# Reshaping a nanobody against a cupin domain protein

Our target was a cupin domain protein from Burkholderiales.

Target sequence: MTPEYKIQFEQMEWVEVGDGMRFKRFQQDELQLRLVEWDKAMVHPNWCLKGHIGYMVEGEVEIDIAGKVFNYKKGDVFVLPDGEAHKHRPKVLTEKAQFFAVEKVS

Starting nanobody, numbered sequentially along its chain: QVQLVETGGGLVQAGGSLRLSCAASGNTSGILSTGWYRQAPGKQRELVAAIFESGRTKYADSVQGRFTISRDNAKNAVYLQMNSLTPEDTAVYFCNAYAWPEGDQWNPREYWGQGTQVTVSS

Backbone model:
Amino acid sequence: MTPEYKIQFEQMEWVEVGDGMRFKRFQQDELQLRLVEWDKAMVHPNWCLKGHIGYMVEGEVEIDIAGKVFNYKKGDVFVLPDGEAHKHRPKVLTEKAQFFAVEKVS
Amino acid sequence: QVQLVETGGGLVQAGGSLRLSCAASGNTSGILSTGWYRQAPGKQRELVAAIFESGRTKYADSVQGRFTISRDNAKNAVYLQMNSLTPEDTAVYFCNAYAWPEGDQWNPREYWGQGTQVTVSS
């Protein structure tokens, strides 16, 4: 099978997965690409221990990383390693925020 | 992990009603939304209805006003009340959920039941 070299998110439909949360997802082999959109209705009650790397496309978020709070806006990259030492929780600061992420699916 | 089990399918005459149940077990505290999809022979699977953690609901146009989704949090169950059924509603109905996997609160995972057959005779 020839892999997809160009992913056009604009041609994909949003999947609403929860309150204030929707994404577009493309998976090929062990990688997935997501265009993720959160709004202020999004509730994130627990710490995340899985690493994430993403690029802010729109809006602004705070990310609490093991007790330290960082702000991210359009153009910023968040780099969150795996593990308890880097546990994190987000908070949407604008009406909505959007980011692109590349993640391993295992 | 989340396991979903559907019950309540069967044969019903046009104009009749059925109530589907979806029981969730496992790590249910992380469920973000639960819903129903259906797939008729030769057709793509389509969303029928969804209920979100807030209680907000969403329906396909083709079932609006006839179907009602509801939730009983004490039983970890979601129901689909299907009224005024027509032969076009004949399909396998699947329960679906998005949930946070344990430890990964940014990448919701999708879970499916095995499906239950609904057949509406004319």

Every structure and change in binding you'll see came from computer prediction, with nothing measured at the bench.

## W106L

We began in the nanobody's CDR3, where Trp106 filled a target pocket that included Trp38, His52, Ile63, Phe78, Leu80 and Phe99. Leucine there was predicted to weaken binding. It kept the backbone hydrogen bond to the target's Arg34 but reached only part of the pocket, probably leaving hydrophobic space unfilled.

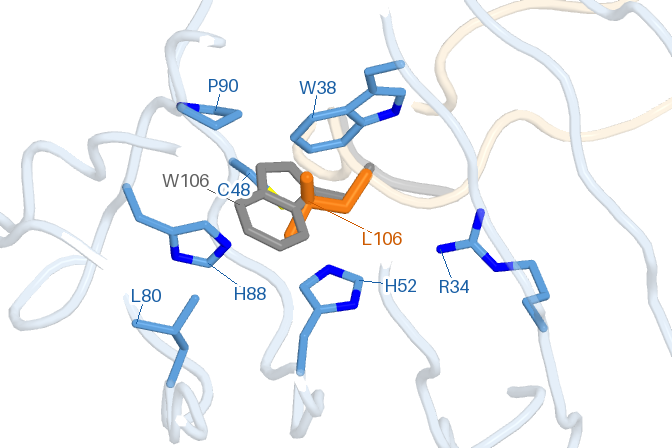
W106L beside target Arg34, Trp38, His52 and Leu80, with the old side chain gray, the new one orange and target residues blue. Here and below, any dashes link polar atoms that lie close in one sampled model; the text counts only contacts that most of the models share.

## E53Q+R109K

Next, Glu53 in CDR2 hydrogen-bonded to the target's Asp19 through its backbone, while Arg109 in CDR3 had no lasting contact. Swapping both left predicted binding about the same. Gln53 kept the bond, as a backbone interaction allows, and Lys109 only grazed the target's Val105.

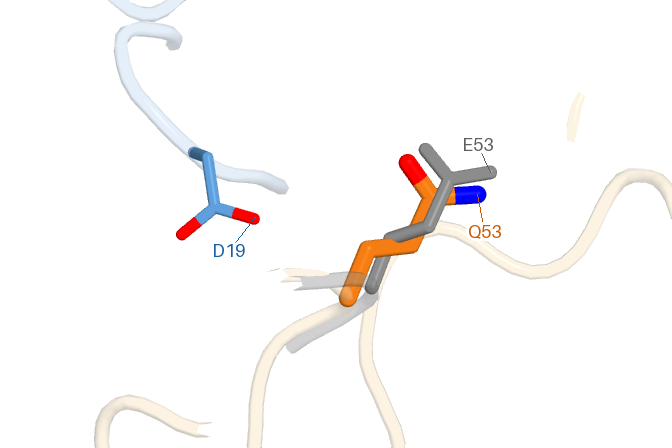
E53Q beside target Asp19.

## P101E

Pro101 sat in CDR3 without any persistent hold on the target. Glutamate here was predicted to strengthen binding, and this mutant became the parent sequence. Yet Glu101 made no lasting contact either, and the loop even lost interactions with the target's Met21, His52 and Phe23. The contacts don't explain the gain.

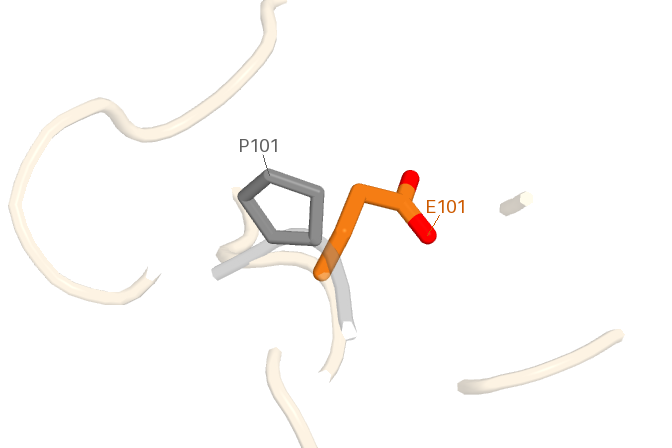
P101E, with no target residue near enough to draw.

## S33Y+G103F

Ser33 in CDR1 hydrogen-bonded to the backbone of the target's Val17, and Gly103 in CDR3 paired backbone to backbone with target Leu49 and Lys50. With both made aromatic, predicted binding weakened. Phe103 preserved the pairing and leaned on Leu49, whereas Tyr33 lost the hydrogen bond and only brushed the target. That loss was a plausible cause, though the changes came together.

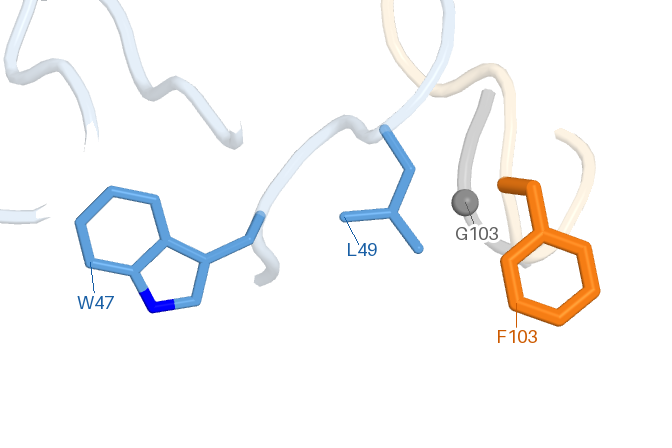
G103F beside target Trp47 and Leu49.

## L32D

What about Leu32, in CDR1, which only skimmed the target's Val17 and Gly18? Aspartate was predicted to weaken binding sharply. It gained a hydrogen bond to Gly18's backbone, but the nanobody lost Ser33's bond to Val17 and Ser54's backbone bond to Asp19. A negative charge near this acidic stretch of the target may have unsettled the neighboring bonds.

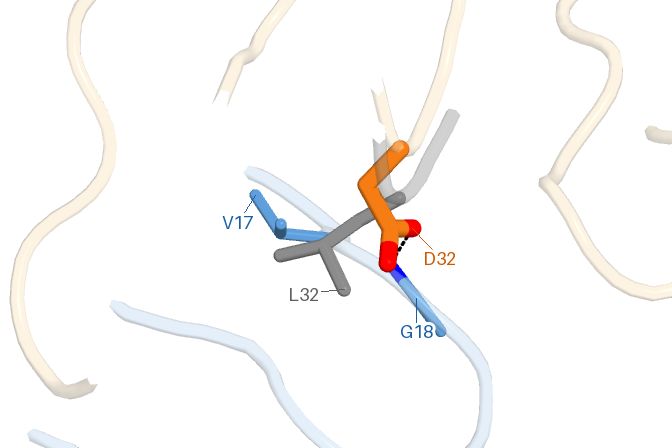
L32D beside target Val17 and Gly18.

## F52W+S54E

Back in CDR2, Phe52 rested on the target's Glu16 and Gly18, and Ser54 hydrogen-bonded to Asp19 through both backbone and side chain. This mutant showed a large drop in predicted binding. Trp52 bonded to Glu16's backbone, but Glu54 let go of Asp19, and the nanobody's Arg56 lost its salt bridges. Added bulk, charge repulsion or both could have been responsible.

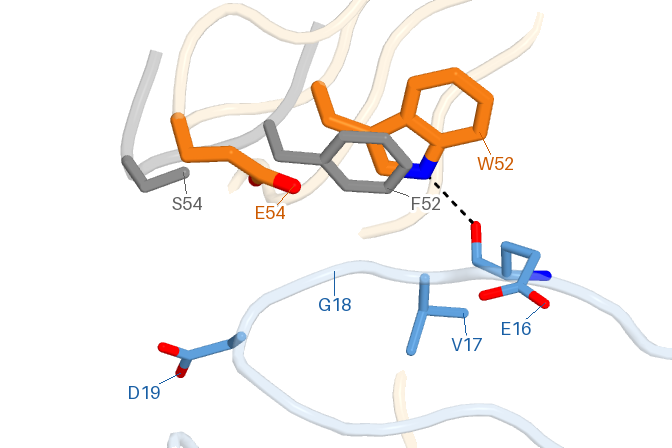
F52W+S54E beside target Glu16, Val17, Gly18 and Asp19.

## N107G

Asn107 in CDR3 hydrogen-bonded to the target's Gln32 and lay against Arg34. Trimming it to glycine was predicted to weaken binding. Gly107 hardly reached Arg34 and offered Gln32 nothing, which suggested that the polar side chain mattered.

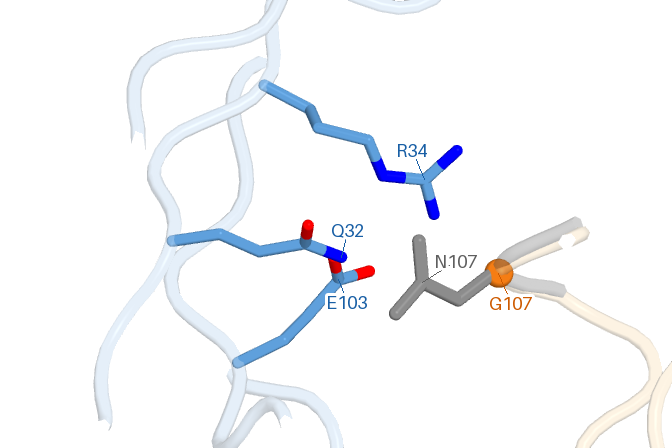
N107G beside target Gln32, Arg34 and Glu103.

## S33P+R56S

Here we returned to Ser33, bonded to the target's Val17 backbone, along with Arg56 in CDR2, which formed salt bridges with target Glu16 and Asp19. Predicted binding weakened greatly. Pro33 touched Val17 without a hydrogen bond, Ser56 managed only a hydrogen bond to Asp19, and the nanobody's Lys58 lost its salt bridge to Glu16. Leaving the acidic patch unpaired probably hurt, though proline may have contributed.

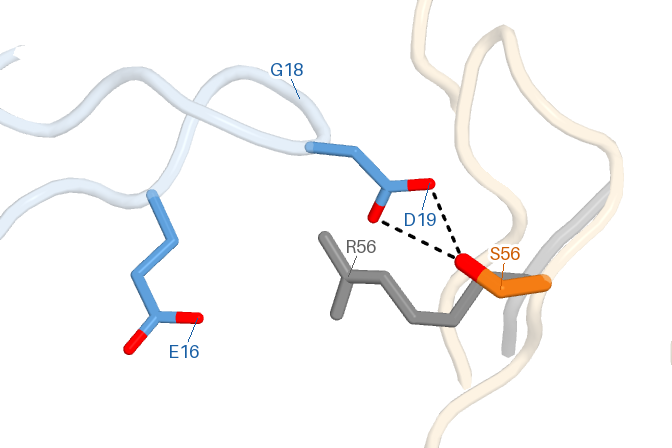
R56S beside target Glu16, Gly18 and Asp19.

## S54R+N107L

This mutant replaced Ser54, a partner of the target's Asp19, and Asn107, the partner of its Gln32. The pair was predicted to weaken binding. Arg54 kept the backbone bond to Asp19 and reached target Ala41, but formed no salt bridge. Leu107 spread onto target Val36, His52 and Phe99 while giving up Gln32, and the neighboring Trp106 lost its bond to Arg34. Extra packing apparently couldn't replace well-placed hydrogen bonds.

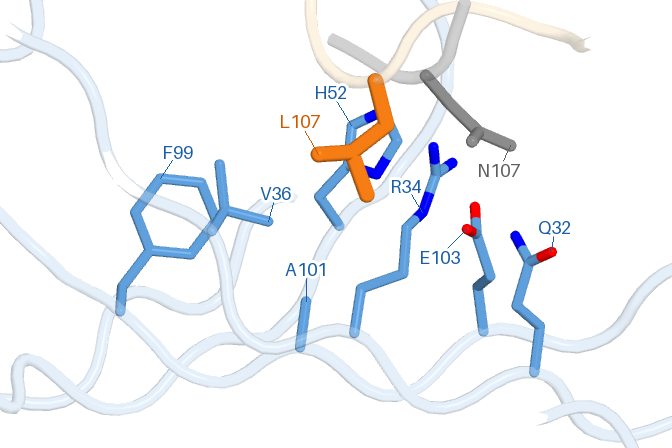
N107L beside target Gln32, Arg34, Val36, His52 and Phe99.

## L32I

Leu32, in light contact with the target's Val17 and Gly18, now became isoleucine. Predicted binding held roughly steady, so we kept the parent sequence. Ile32 sat more snugly on both residues and, unlike aspartate, spared the nearby hydrogen bonds, perhaps because it brought no charge.

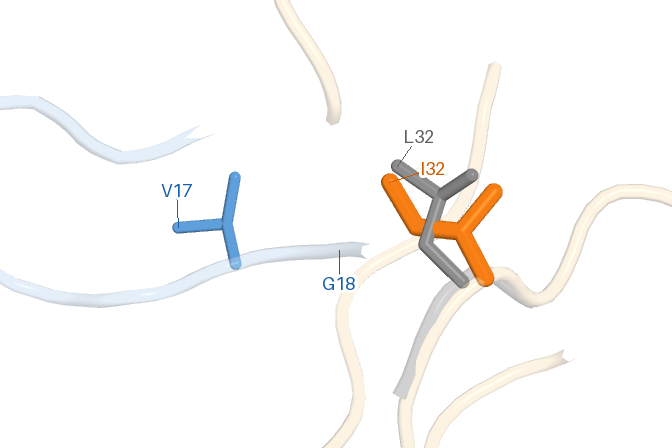
L32I beside target Val17 and Gly18.

## Y98F+W106F

Both of these sat in CDR3, Tyr98 on the target's Val15 and Val17, and Trp106 in its pocket. Making each a phenylalanine had little predicted effect on binding, and neither was retained. Phe98 kept the valines and added target Phe23. Phe106 lost His44, Ile63 and Phe99 but still reached Cys48, Phe78 and Leu80, which leucine had missed. An aromatic ring may have filled the pocket well enough, although Phe98 could have masked a cost.

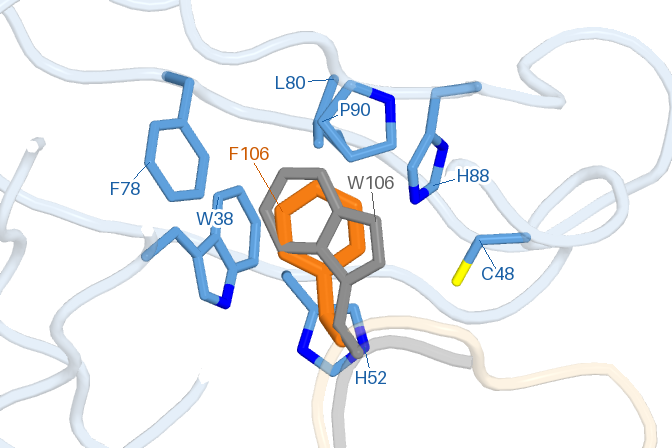
W106F beside target Trp38, Cys48, His52, Phe78 and Leu80.

## F52I

Now take Phe52 alone, lying over the target's Glu16 and Gly18. Isoleucine was predicted to weaken binding. It kept both contacts and added Asp19, so lost partners weren't the explanation. Perhaps a flat ring of phenylalanine's size fitted this strand better than a branched chain.

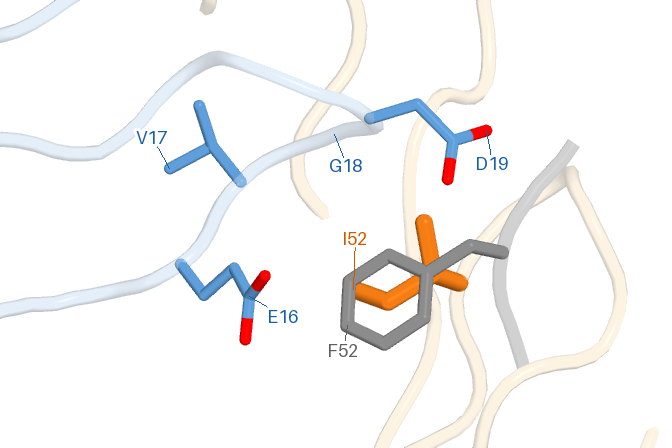
F52I beside target Glu16, Val17, Gly18 and Asp19.

## G103Y

Gly103, paired through its backbone with the target's Leu49 and Lys50, became tyrosine. Binding was predicted to stay much as it was, and the parent sequence stood. Tyr103 kept the pairing and rested on Leu49, as phenylalanine had. So there seemed to be room for a ring, which pointed toward S33Y as the likelier problem in the earlier pair.

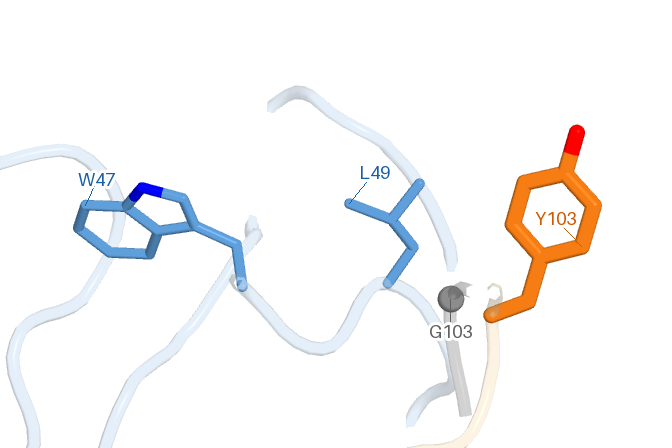
G103Y beside target Trp47 and Leu49.

## E102G+Q105V

Staying in CDR3, Glu102 had no stable contact, while Gln105 lay against the target's His44, Asn46 and Cys48. Together these changes were predicted to strengthen binding, giving us a new parent sequence. Gly102 stayed clear of the target, and Val105 kept Asn46 and Cys48. Elsewhere, the nanobody's Asp104 regained its bond to His52 and Pro108 added Val17 and Phe23, although Gly103 released Lys50 and Trp106 left Phe99. The loop may have settled more favorably, but we couldn't credit either change alone.

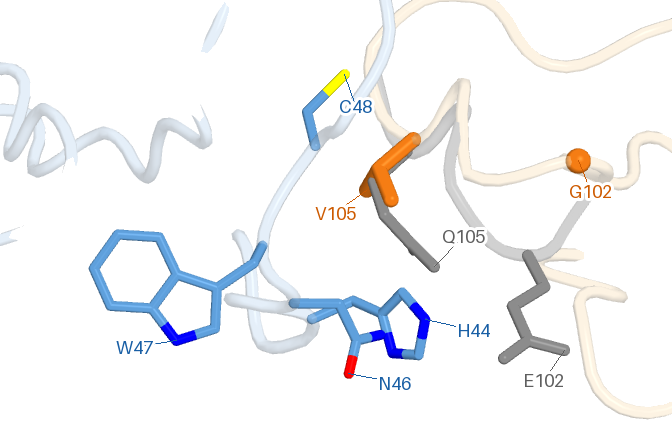
E102G+Q105V near target His44, Asn46, Trp47 and Cys48.

## S54Y+R56L

In CDR2, Ser54 still hydrogen-bonded to the target's Asp19, and Arg56 still bridged Glu16 and Asp19. Tyrosine and leucine in their places were predicted to weaken binding severely. Tyr54 lay against Asp19 and target Val43, Leu56 scarcely met Asp19, and the nanobody's Glu53 lost its backbone bond. Nonpolar contact was probably a poor substitute beside these carboxylates.

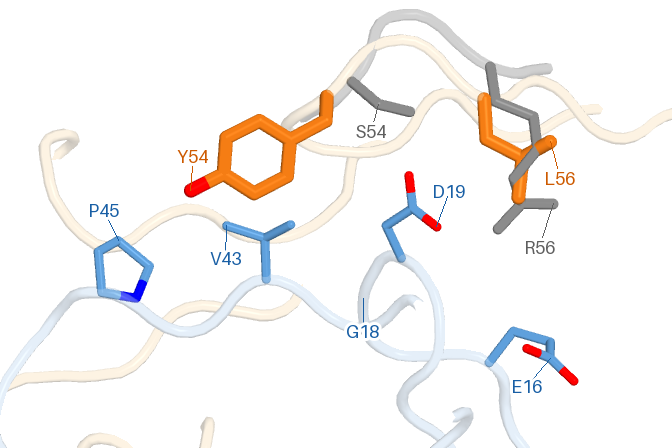
S54Y+R56L beside target Glu16, Gly18, Asp19, Val43 and Pro45.

## P108Y

Pro108 in CDR3 nestled against the target's Val17, Met21 and Phe23. With tyrosine, predicted binding fell steeply. Tyr108 kept Val17 and Phe23, but the nanobody's Asn107 lost Gln32 and Arg34, and Gly103 lost its bond to Leu49. Such scattered losses suggested that the compact, rigid proline had helped hold the loop in shape.

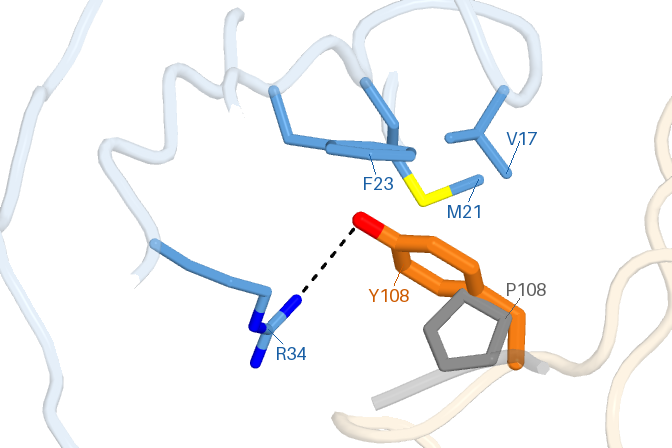
P108Y beside target Val17, Met21, Phe23 and Arg34.

## P101E+E102G+Q105V

The best design carried these three CDR3 changes. It was predicted to bind far more strongly than the starting nanobody, and its modelled interface was a confident one.

Final sequence: QVQLVETGGGLVQAGGSLRLSCAASGNTSGILSTGWYRQAPGKQRELVAAIFESGRTKYADSVQGRFTISRDNAKNAVYLQMNSLTPEDTAVYFCNAYAWEGGDVWNPREYWGQGTQVTVSS

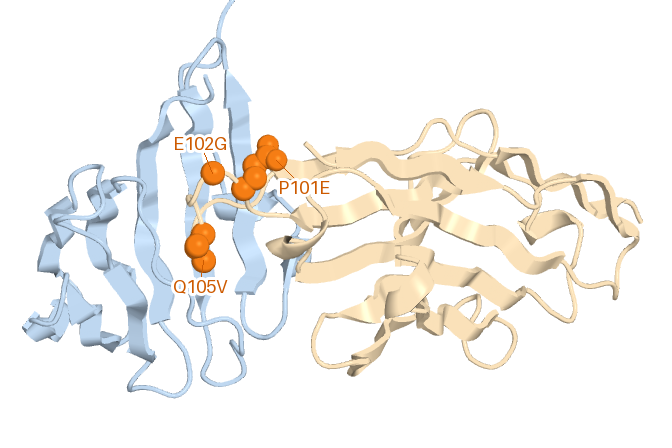
The final complex, with the target pale blue, the nanobody pale orange and the side chains that differ from the start as orange spheres.

So what did this target want from a binder? In CDR3, the predictions favored a large aromatic at 106 for the pocket, an asparagine at 107 to meet the target's Gln32, and proline at 108 against Met21 and Phe23. The nanobody's Tyr98 covered target Val15 and Val17, while position 103 bonded through its backbone and tolerated a ring. The gains came with changes at 101, 102 and 105, without a clear explanation in the contacts.

Along the target's stretch from Glu16 to Asp19, the predictions favored keeping the nanobody's small hydrogen-bonding serines at 33 and 54, phenylalanine at 52, and positive charge at 56 and 58, though the evidence for the serines and Arg56 came from paired changes and Lys58 was never varied. They argued against an acid at 32, a small aliphatic side chain in the pocket, a bulky ring at 108, and trading hydrogen bonds or salt bridges for nonpolar contact.